# Fitting a minibinder to a helix and an exposed strand

How does a small protein grip a surface that is part helix and part β-strand? A strand edge offers backbone hydrogen bonds, which demand close alignment. A helix uses most of its backbone groups internally, so a partner must largely match its side chains in shape and charge. Our target, a putative restriction endonuclease domain-containing protein from Chloroflexota, poses both problems at one site.

Target sequence: MGIQHGQQKERISLAEFFALVESDPEHRYEYIEGYAYMMTGGTPDHSIIGANMNRILGEQLRKRPCIVYNSDVYVELADKTSCLCPDASVSCDRRDRHAVKVIHFPCVVAEVLSSGTKAHDRGIKSELYQNIPTVQEILFIDTQVMRIQLYRRETDYWTMRNFTQGDTLELTSVGVHFPVVEVYEKTTFDNTFADEE

Starting minibinder, 87 residues: MPRLYLVIEAVDAERKTVTATVSTDDGEEEVTLEFKDKKIKKPGKLKIIPKSVKGNELLITVLSKKTKRRVEVSVVGNEVRIYPLTL

Predicted complex (target, then binder):
Amino acid sequence: MGIQHGQQKERISLAEFFALVESDPEHRYEYIEGYAYMMTGGTPDHSIIGANMNRILGEQLRKRPCIVYNSDVYVELADKTSCLCPDASVSCDRRDRHAVKVIHFPCVVAEVLSSGTKAHDRGIKSELYQNIPTVQEILFIDTQVMRIQLYRRETDYWTMRNFTQGDTLELTSVGVHFPVVEVYEKTTFDNTFADEE
Amino acid sequence: MPRLYLVIEAVDAERKTVTATVSTDDGEEEVTLEFKDKKIKKPGKLKIIPKSVKGNELLITVLSKKTKRRVEVSVVGNEVRIYPLTL
């Protein structure tokens, strides 16, 4: 099986995808509509933002029946056409409680964007997450500017809103609140960390 | 079926504009939708035709070489509402 950076050239089954994942522990992959995509390595800021987001969610959800997962756990669509590994996901659903490597019923997903992420890729992932009925809120967290995009499910539509420096974001599905700057702590955007040293 | 995504990038509530990237199989173009004047400001290859406006809602048709899709978008303050539409 030949693997190219980014997309594999051949359609594979979901079973073949997980075999690929198991055979290559040094790389992370996503499965989108029959194709495997190798994820590029993140920058230090990408890693810090992901860690901050997981910490914020984990701290505020400590006493709730909700589990926060990092990118090591896949979110699998019910029709089995796609499996994604968002940088953070939250499931409060009992059906996911004993998941081994895949969850199906997250209420929140968060993606930390890389510099190579195109609008097309965001459009695809947004649509895939929107097709998971339990997902109420989707975050796209930029690494090139201090900006978080929040998509929220409503009865007849989705809303999107940008949050920037000075803003506070609420994830109403799980009752989590945080200032935008907290997600960017200790990144190159955080001037206060340098002063503390 | 050709894929088309309208990806909202920014909202300017004072100007009543939305900046979006239109992504198709043929490529991506950034457009600015001006709801106050019912205009679309874009250079590029895609035809984006405003069809109607009700209050702060704008229905657009996106045309490319391979794609014709309708998307309904509205702006309420700093919030964009994206309605699922069928072709």

All structures and binding changes here are computed predictions, with no laboratory measurement behind them.

At the start, the binder's first three strands meet the target helix around Ala119 to Glu127, while its seventh strand pairs with the target backbone at Trp158 and Met160. Each new design is made from the best so far, which we call the working design.

## The paired strand and the helix face

What happens if we combine L46F, N78D and R81K? In the binder, Leu46 on strand 4 has no lasting target contact, Asn78 in a loop grazes the target's Met160 and Arg161, and Arg81 on strand 7 rests against target Tyr157.

The modelled interface improves greatly, and this becomes the working design. Asp78 forms a salt bridge with Arg161, Lys81 stays against Tyr157, and Phe46 remains off the interface. Binder Thr24 also gains a backbone hydrogen bond to target His120. The new charge pair is the most visible explanation, though the three edits cannot be separated.

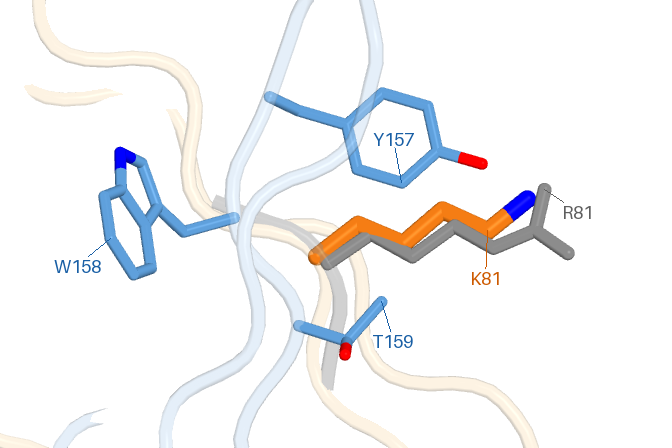
R81K beside target Tyr157, Trp158 and Thr159, with the old side chain gray, the new one orange and the target's residues blue. The close-ups each come from a single predicted structure, whose polar contacts are dashed; only those that persist from model to model count as bonds in the text.

On strand 1, how do R3Y and Y5Q fare? Binder Arg3, first paired with the target's Glu33, now pairs with its Glu127, and Tyr5 lies across the target helix at His120, Gly123, Ile124 and Glu127.

These edits are predicted to weaken binding sharply, and we drop them. Tyr3 leans on Ile124 but makes no salt bridge, and Gln5 covers only Gly123 and Ile124. Glycine leaves a shallow hollow on a helix, which a broad ring probably fills better than a flexible amide.

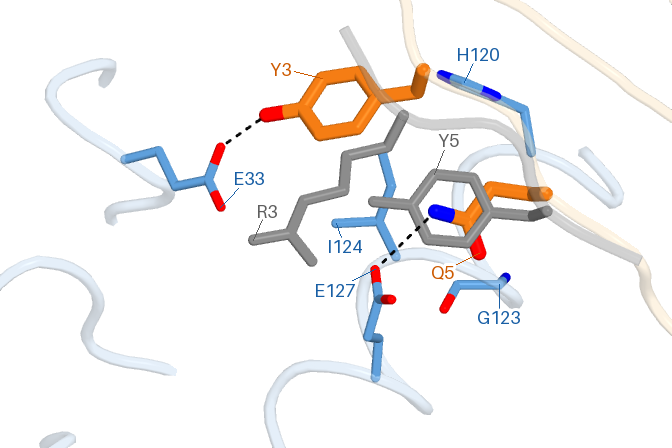
R3Y and Y5Q with target Glu33, His120, Gly123, Ile124 and Glu127.

Back at the paired strand, what of D78N, V80A and K81R? Asp78 holds target Arg161, Val80 meets target Met160 through both backbone and side chain, and Lys81 lies on target Tyr157.

The modelled interface deteriorates, so the working design stands. Asn78 loses the salt bridge, and Ala80 keeps the backbone bond without the packing. Arg81 adds a hydrogen bond to Tyr157, apparently too little to repay those losses.

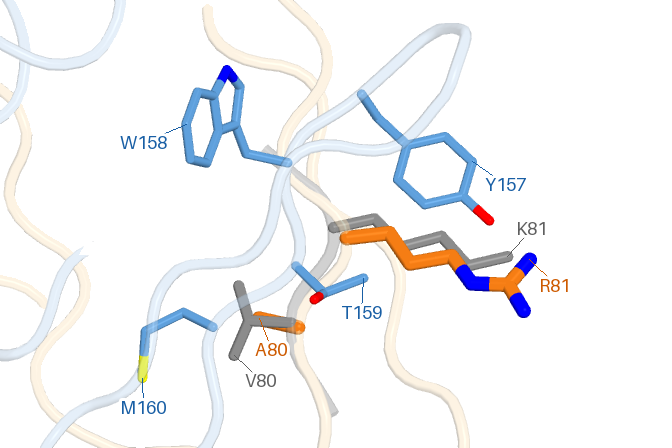
V80A and K81R along the target stretch from Tyr157 to Met160.

Suppose we put charges against the helix with Y5D and V7R: what follows? Tyr5 spans the patch around target Gly123, and Val7 sits against target Ala119.

The pair is predicted to be severely damaging and is set aside. The binder has no reliable placement, so we cannot read new contacts. A plausible cause is the cost of stripping water from charges where uncharged groups had packed.

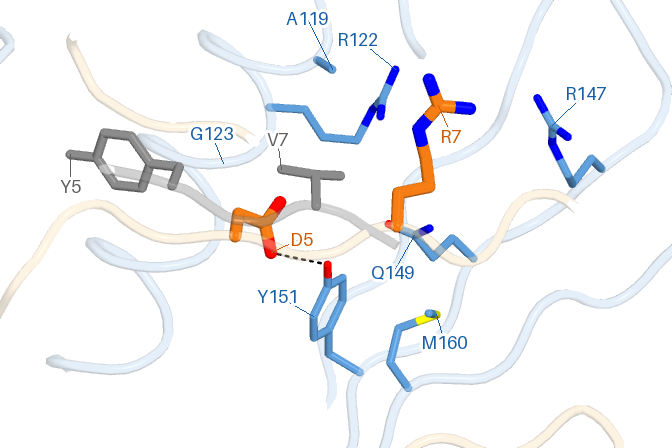
Y5D and V7R with target residues including Ala119, Arg122, Gly123 and Tyr151.

What about T21E on strand 2 together with D78G? Thr21 also touches target Ala119, while Asp78 supplies the salt bridge to target Arg161.

Binding is predicted to be greatly impaired, and neither edit stays. Where the binder sits is again uncertain. Glycine cannot offer a charge to Arg161, and glutamate may be too long and polar beside Ala119; either could be responsible.

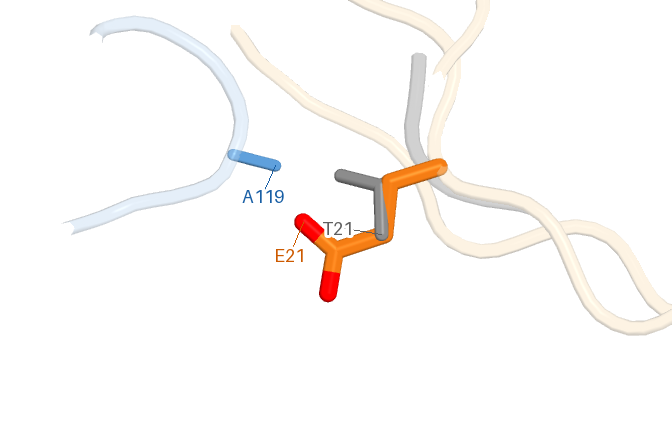
T21E next to target Ala119.

How does the site respond to Y5E, E9R and E79D? Tyr5 covers the helix, and Glu9 on strand 1 makes a salt bridge to target Arg122 and a backbone hydrogen bond to target Asn162. Glu79 on strand 7 lies against the target's Thr159 and Arg161.

We see a steep deterioration in the modelled interface, with no dependable arrangement of the two chains, and keep nothing. Arg9 would plausibly repel Arg122, but the ring at position 5 is gone too and the side chain at 79 is shorter.

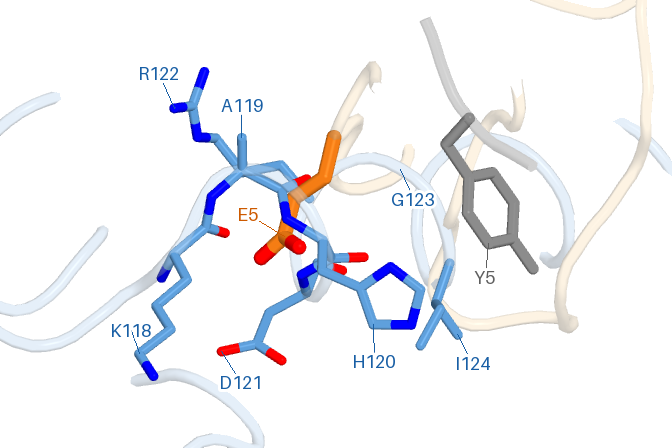
Y5E laid onto the earlier design's pose, with target residues Lys118 through Ile124.

What do you expect from R3D with A10Y, both on strand 1? Arg3 pairs with target Glu127, and Ala10 only brushes target Asn162.

This design is predicted to bind far more weakly and is discarded. Asp3 just skims target His120, and Tyr10 gains no more contact than alanine had. Reversing a charge near the target's Glu33 and Glu127 seems the likelier cause.

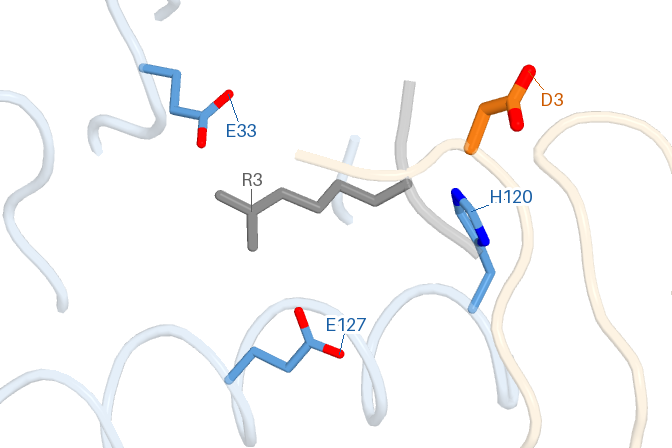
R3D among target Glu33, His120 and Glu127.

## Around the target's Tyr157

Binder Lys81 and Tyr83 both rest on target Tyr157. What if K81Y and Y83V move the aromatic ring along strand 7?

The exchange is predicted to impair binding, leaving the working design unchanged. Tyr81 contacts the target's Tyr157 and Thr159, but Val83 hardly reaches Tyr157. A ring at 81 apparently does not substitute for one at 83.

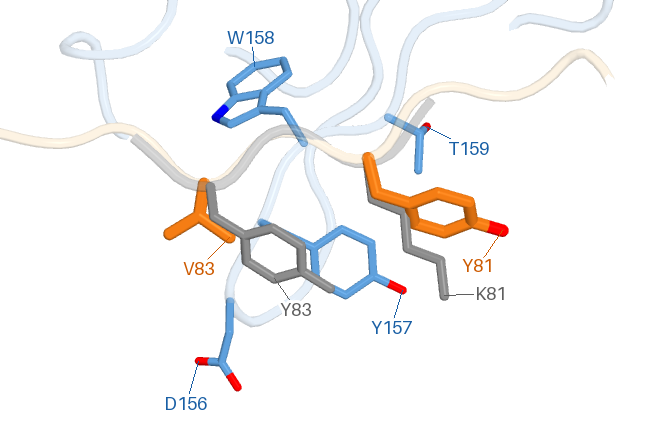
K81Y and Y83V opposite target Asp156, Tyr157, Trp158 and Thr159.

And how does K81R do alongside T24S? Lys81 lies on target Tyr157, and Thr24 on strand 2 has its backbone hydrogen bond to target His120.

The combination is predicted to be advantageous and becomes the working design. Arg81 packs against Tyr157 as lysine did, while Ser24 only grazes His120. These contacts do not explain the gain.

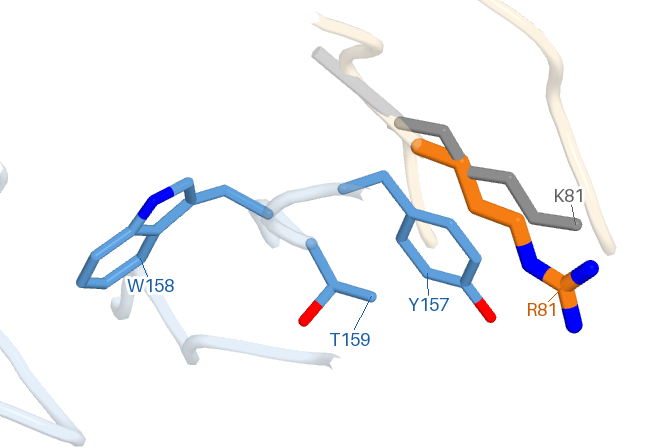
K81R near target Tyr157, Trp158 and Thr159.

## Ala119 and the interface rim

What comes of adding nonpolar bulk with V7I and P84F? Val7 touches target Ala119, and Pro84, in a loop, has only glancing contact with the target's Asp156 and Tyr157.

The edits are predicted to be tolerated, with essentially no change, and are not carried forward. Ile7 still meets Ala119, and Phe84 finds target Gln130, a new contact that brings no evident net benefit.

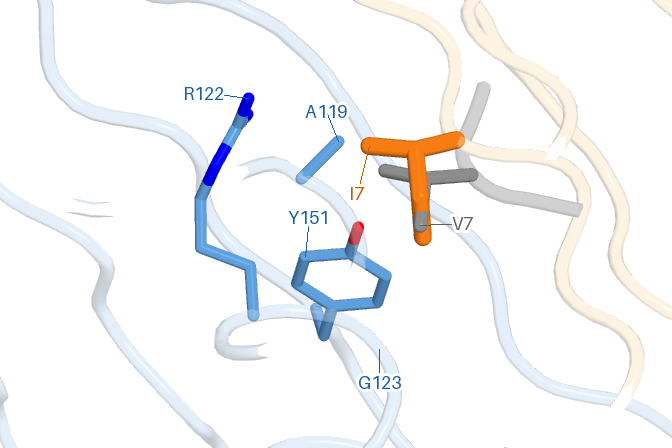
V7I with target Ala119, Arg122, Gly123 and Tyr151.

What if the edit is V7E instead, accompanied by D78Q? We begin with Val7 against target Ala119 and Asp78 paired with target Arg161.

Here the modelled interface deteriorates, and we pass over the design. Glu7 keeps the Ala119 contact and hydrogen-bonds to target Tyr151, and binder Glu9 gains a salt bridge to target Arg147. Gln78, however, merely rests against Arg161. The lost charge pair, or the cost of partly burying Glu7, may outweigh the additions.

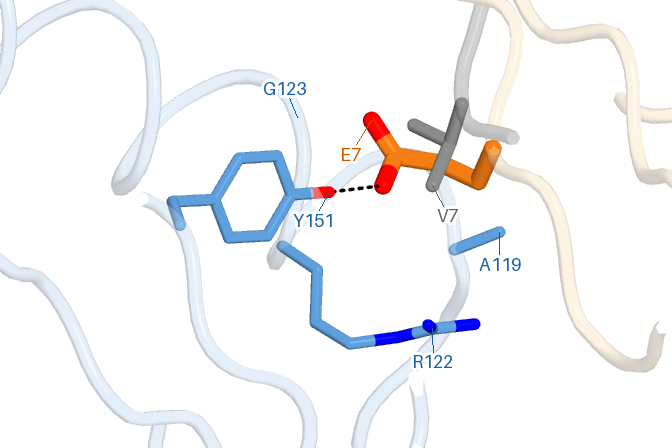
V7E facing target Ala119, Arg122, Gly123 and Tyr151.

## Along the helix and across to the strand

Both R3K and E28D preserve charge, so what do they do? Arg3 currently pairs with target Glu33. Glu28 on strand 3 lies against the target's Lys118 and Ala119 and hydrogen-bonds to the backbone of its Ala119 and His120.

Together they are predicted to be highly damaging, and neither is kept. Lys3 retains the salt bridge, but Asp28 scarcely reaches Ala119 and His120. Backbone amides at the start of a helix welcome a carboxylate, and aspartate may be too short to serve them well, although lysine could share the blame.

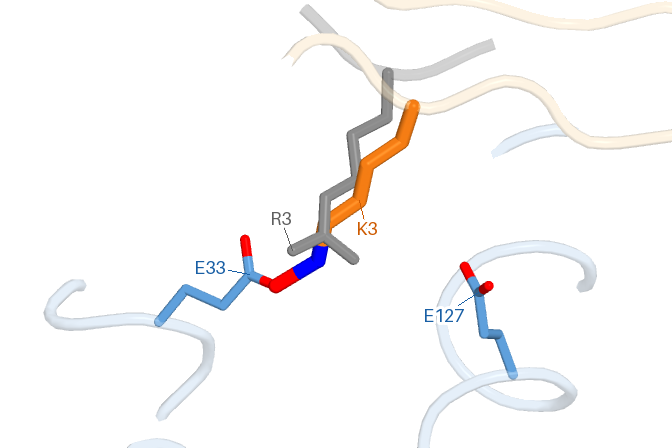
R3K with target Glu33 and Glu127.

How do Y5Q, V80E and Y83F play out across both halves of the site? Tyr5 covers the helix, Val80 bonds to and packs against target Met160, and Tyr83 sits on target Tyr157.

Predicted binding weakens drastically, so the working design holds. No trustworthy binding geometry emerges. We can suspect the lost ring at position 5 and the charge beside nonpolar Met160, but we learn little about Phe83 itself.

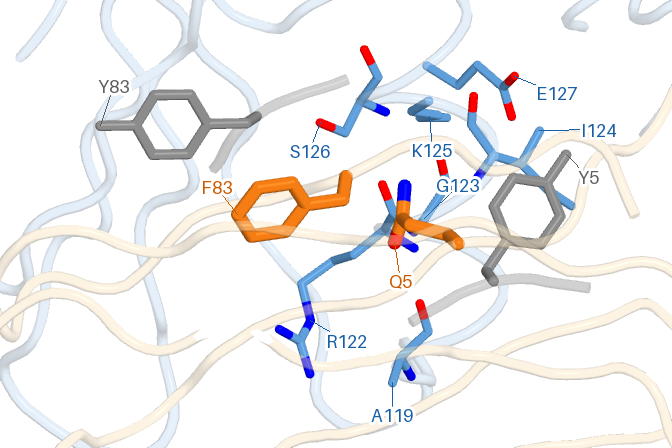
Y5Q and Y83F laid onto the earlier design's pose, with target residues including Gly123, Ile124 and Glu127.

What if the replacements are all largely hydrophobic, as in Y5L, I8Y and Y83L? Tyr5 and Tyr83 have the contacts just described, while Ile8 on strand 1 touches target Met160 and makes a backbone hydrogen bond to target Gln149.

The modelled interface deteriorates badly, and the edits are dropped. Tyr8 preserves both of isoleucine's interactions. Leu5 keeps the target's Gly123, Ile124 and Glu127 but misses His120, and Leu83 nearly loses Tyr157. Nonpolar character alone may not replace the reach and flat face of tyrosine.

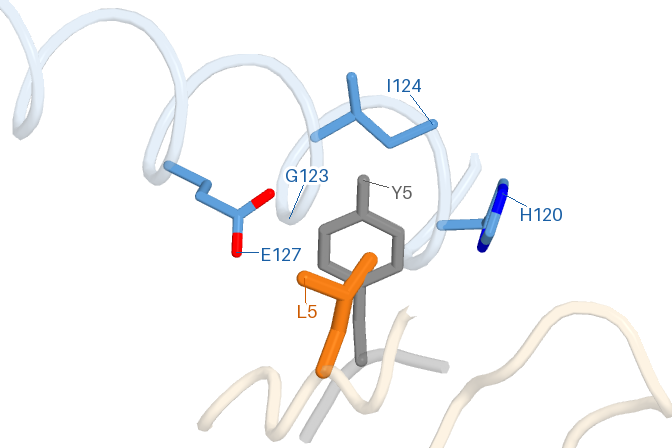
Y5L against target His120, Gly123, Ile124 and Glu127.

With Tyr5 left in place, how does Y83L fare beside A10G? Tyr83 packs against target Tyr157, and Ala10 is at the fringe of target Asn162.

This pair is predicted to impair binding heavily and goes no further. Leu83 does pack against Tyr157 this time, and Gly10 brushes the target's Met160 and Asn162, so the contacts say little. Glycine may loosen strand 1, or leucine may be a poorer partner for an aromatic ring.

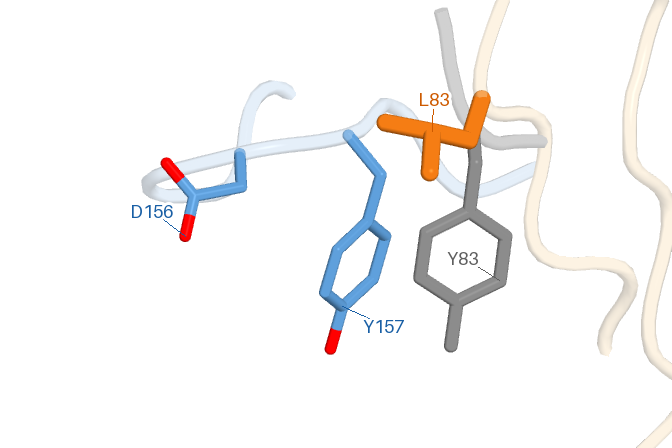
Y83L beside target Asp156 and Tyr157.

What should Y5R with E28D give us? Tyr5's patch includes the target's acidic Glu127, and Glu28 bonds to the target backbone at Ala119 and His120.

The result is a large predicted weakening of binding, and we retain neither edit. Arg5 forms a salt bridge with Glu127 and touches Gly123 and Ile124, but no longer His120. Asp28 contacts His120 and bonds to its backbone while losing Ala119, and binder Ser23 stops packing against His120. A new charge pair seemingly cannot make up for the disturbed fit along the helix.

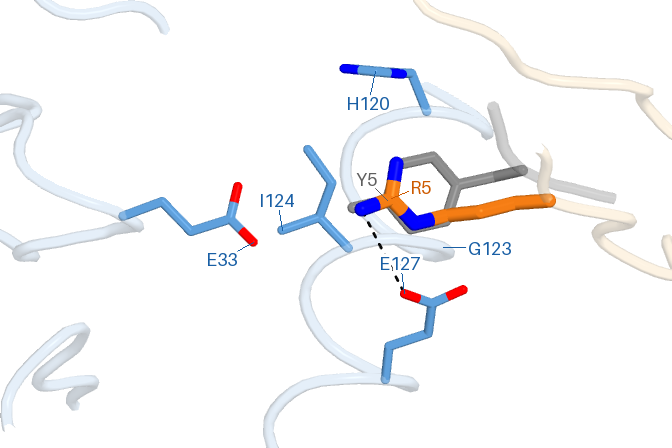
Y5R with target Glu33, His120, Gly123, Ile124 and Glu127.

## Strand 1 near the target's Arg122 and Asn162

What happens when V7I is paired with V11I? Val7 rests on target Ala119, whereas Val11, further along strand 1, makes no persistent target contact.

The edits are predicted to strengthen binding, and both enter the working design. Ile7 now reaches target Arg122 as well as Ala119, although binder Ile8 loses its packing against target Met160. The extra carbon at position 7 may fill space beside the helix. Since V7I brought no gain alongside P84F, its partner edit probably matters, with Ile11 perhaps adjusting how the strand sits.

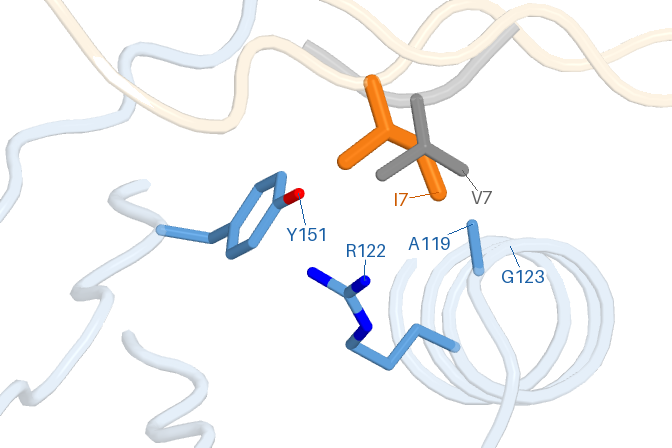
V7I amid target Ala119, Arg122, Gly123 and Tyr151.

What do the serines of A10S and V53S change? Ala10 lightly touches target Asn162, and Val53 on strand 4 has no regular contact with the target.

The modelled interface is about as good as before, and the working design stays as it is. Ser10 still only grazes Asn162, Ser53 remains out of contact, and binder Ile8 regains its packing against target Met160. Both edited positions seem peripheral enough to accept a small polar group.

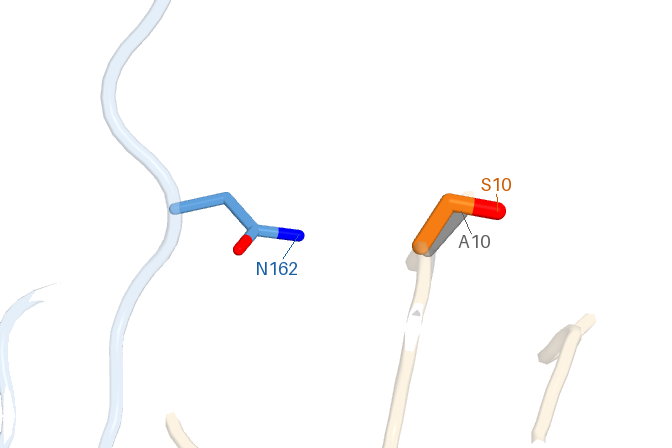
A10S near target Asn162.

## The whole interface

The best design overall carries V7I, V11I, T24S, L46F and N78D, with position 81 back at its original arginine. It is predicted to bind far better than the starting design, and its interface is modelled with confidence.

Final sequence: MPRLYLIIEAIDAERKTVTATVSSDDGEEEVTLEFKDKKIKKPGKFKIIPKSVKGNELLITVLSKKTKRRVEVSVVGDEVRIYPLTL

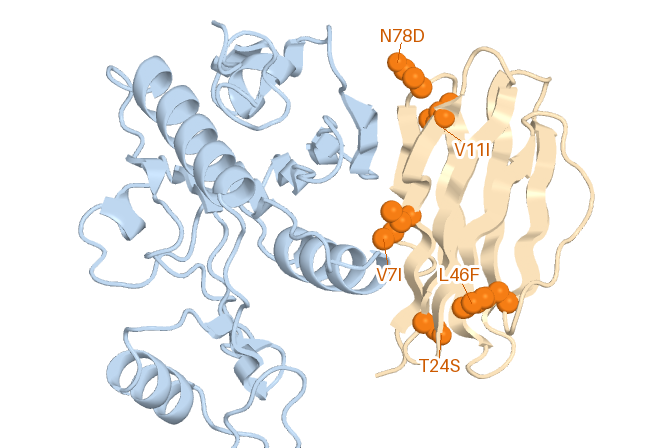
The final complex, with the target pale blue, the binder pale orange and the side chains that differ from the start as orange spheres.

So what does this target want from a binder? Every design combines edits, so the preferences of single positions remain inferences. Along the target helix, the predictions favor a broad aromatic ring at binder position 5, where tyrosine covers His120, Gly123, Ile124 and Glu127 and, in the final model, hydrogen-bonds to Glu127. They also favor uncharged, branched side chains, Ile7 and Thr21, against target Ala119.

Around that patch, they favor complementary charges with enough reach: Arg3 for the target's Glu33 or Glu127, Glu9 for its Arg122 and Arg147, Glu28 for its backbone at His120, and Asp78 for its Arg161. On the paired strand, they favor nonpolar Val80 and Ile82, whose backbones bond to the target's Met160 and Trp158, with Arg81 and Tyr83 against its Tyr157.

The predictions argue against replacing Tyr5 or Tyr83, placing charges against target Ala119, reversing the charge at binder position 3 or 9, shortening Glu28, and neutralizing Asp78. They favor modest edits that leave the aromatic packing, the charge pairs and the strand pairing in place.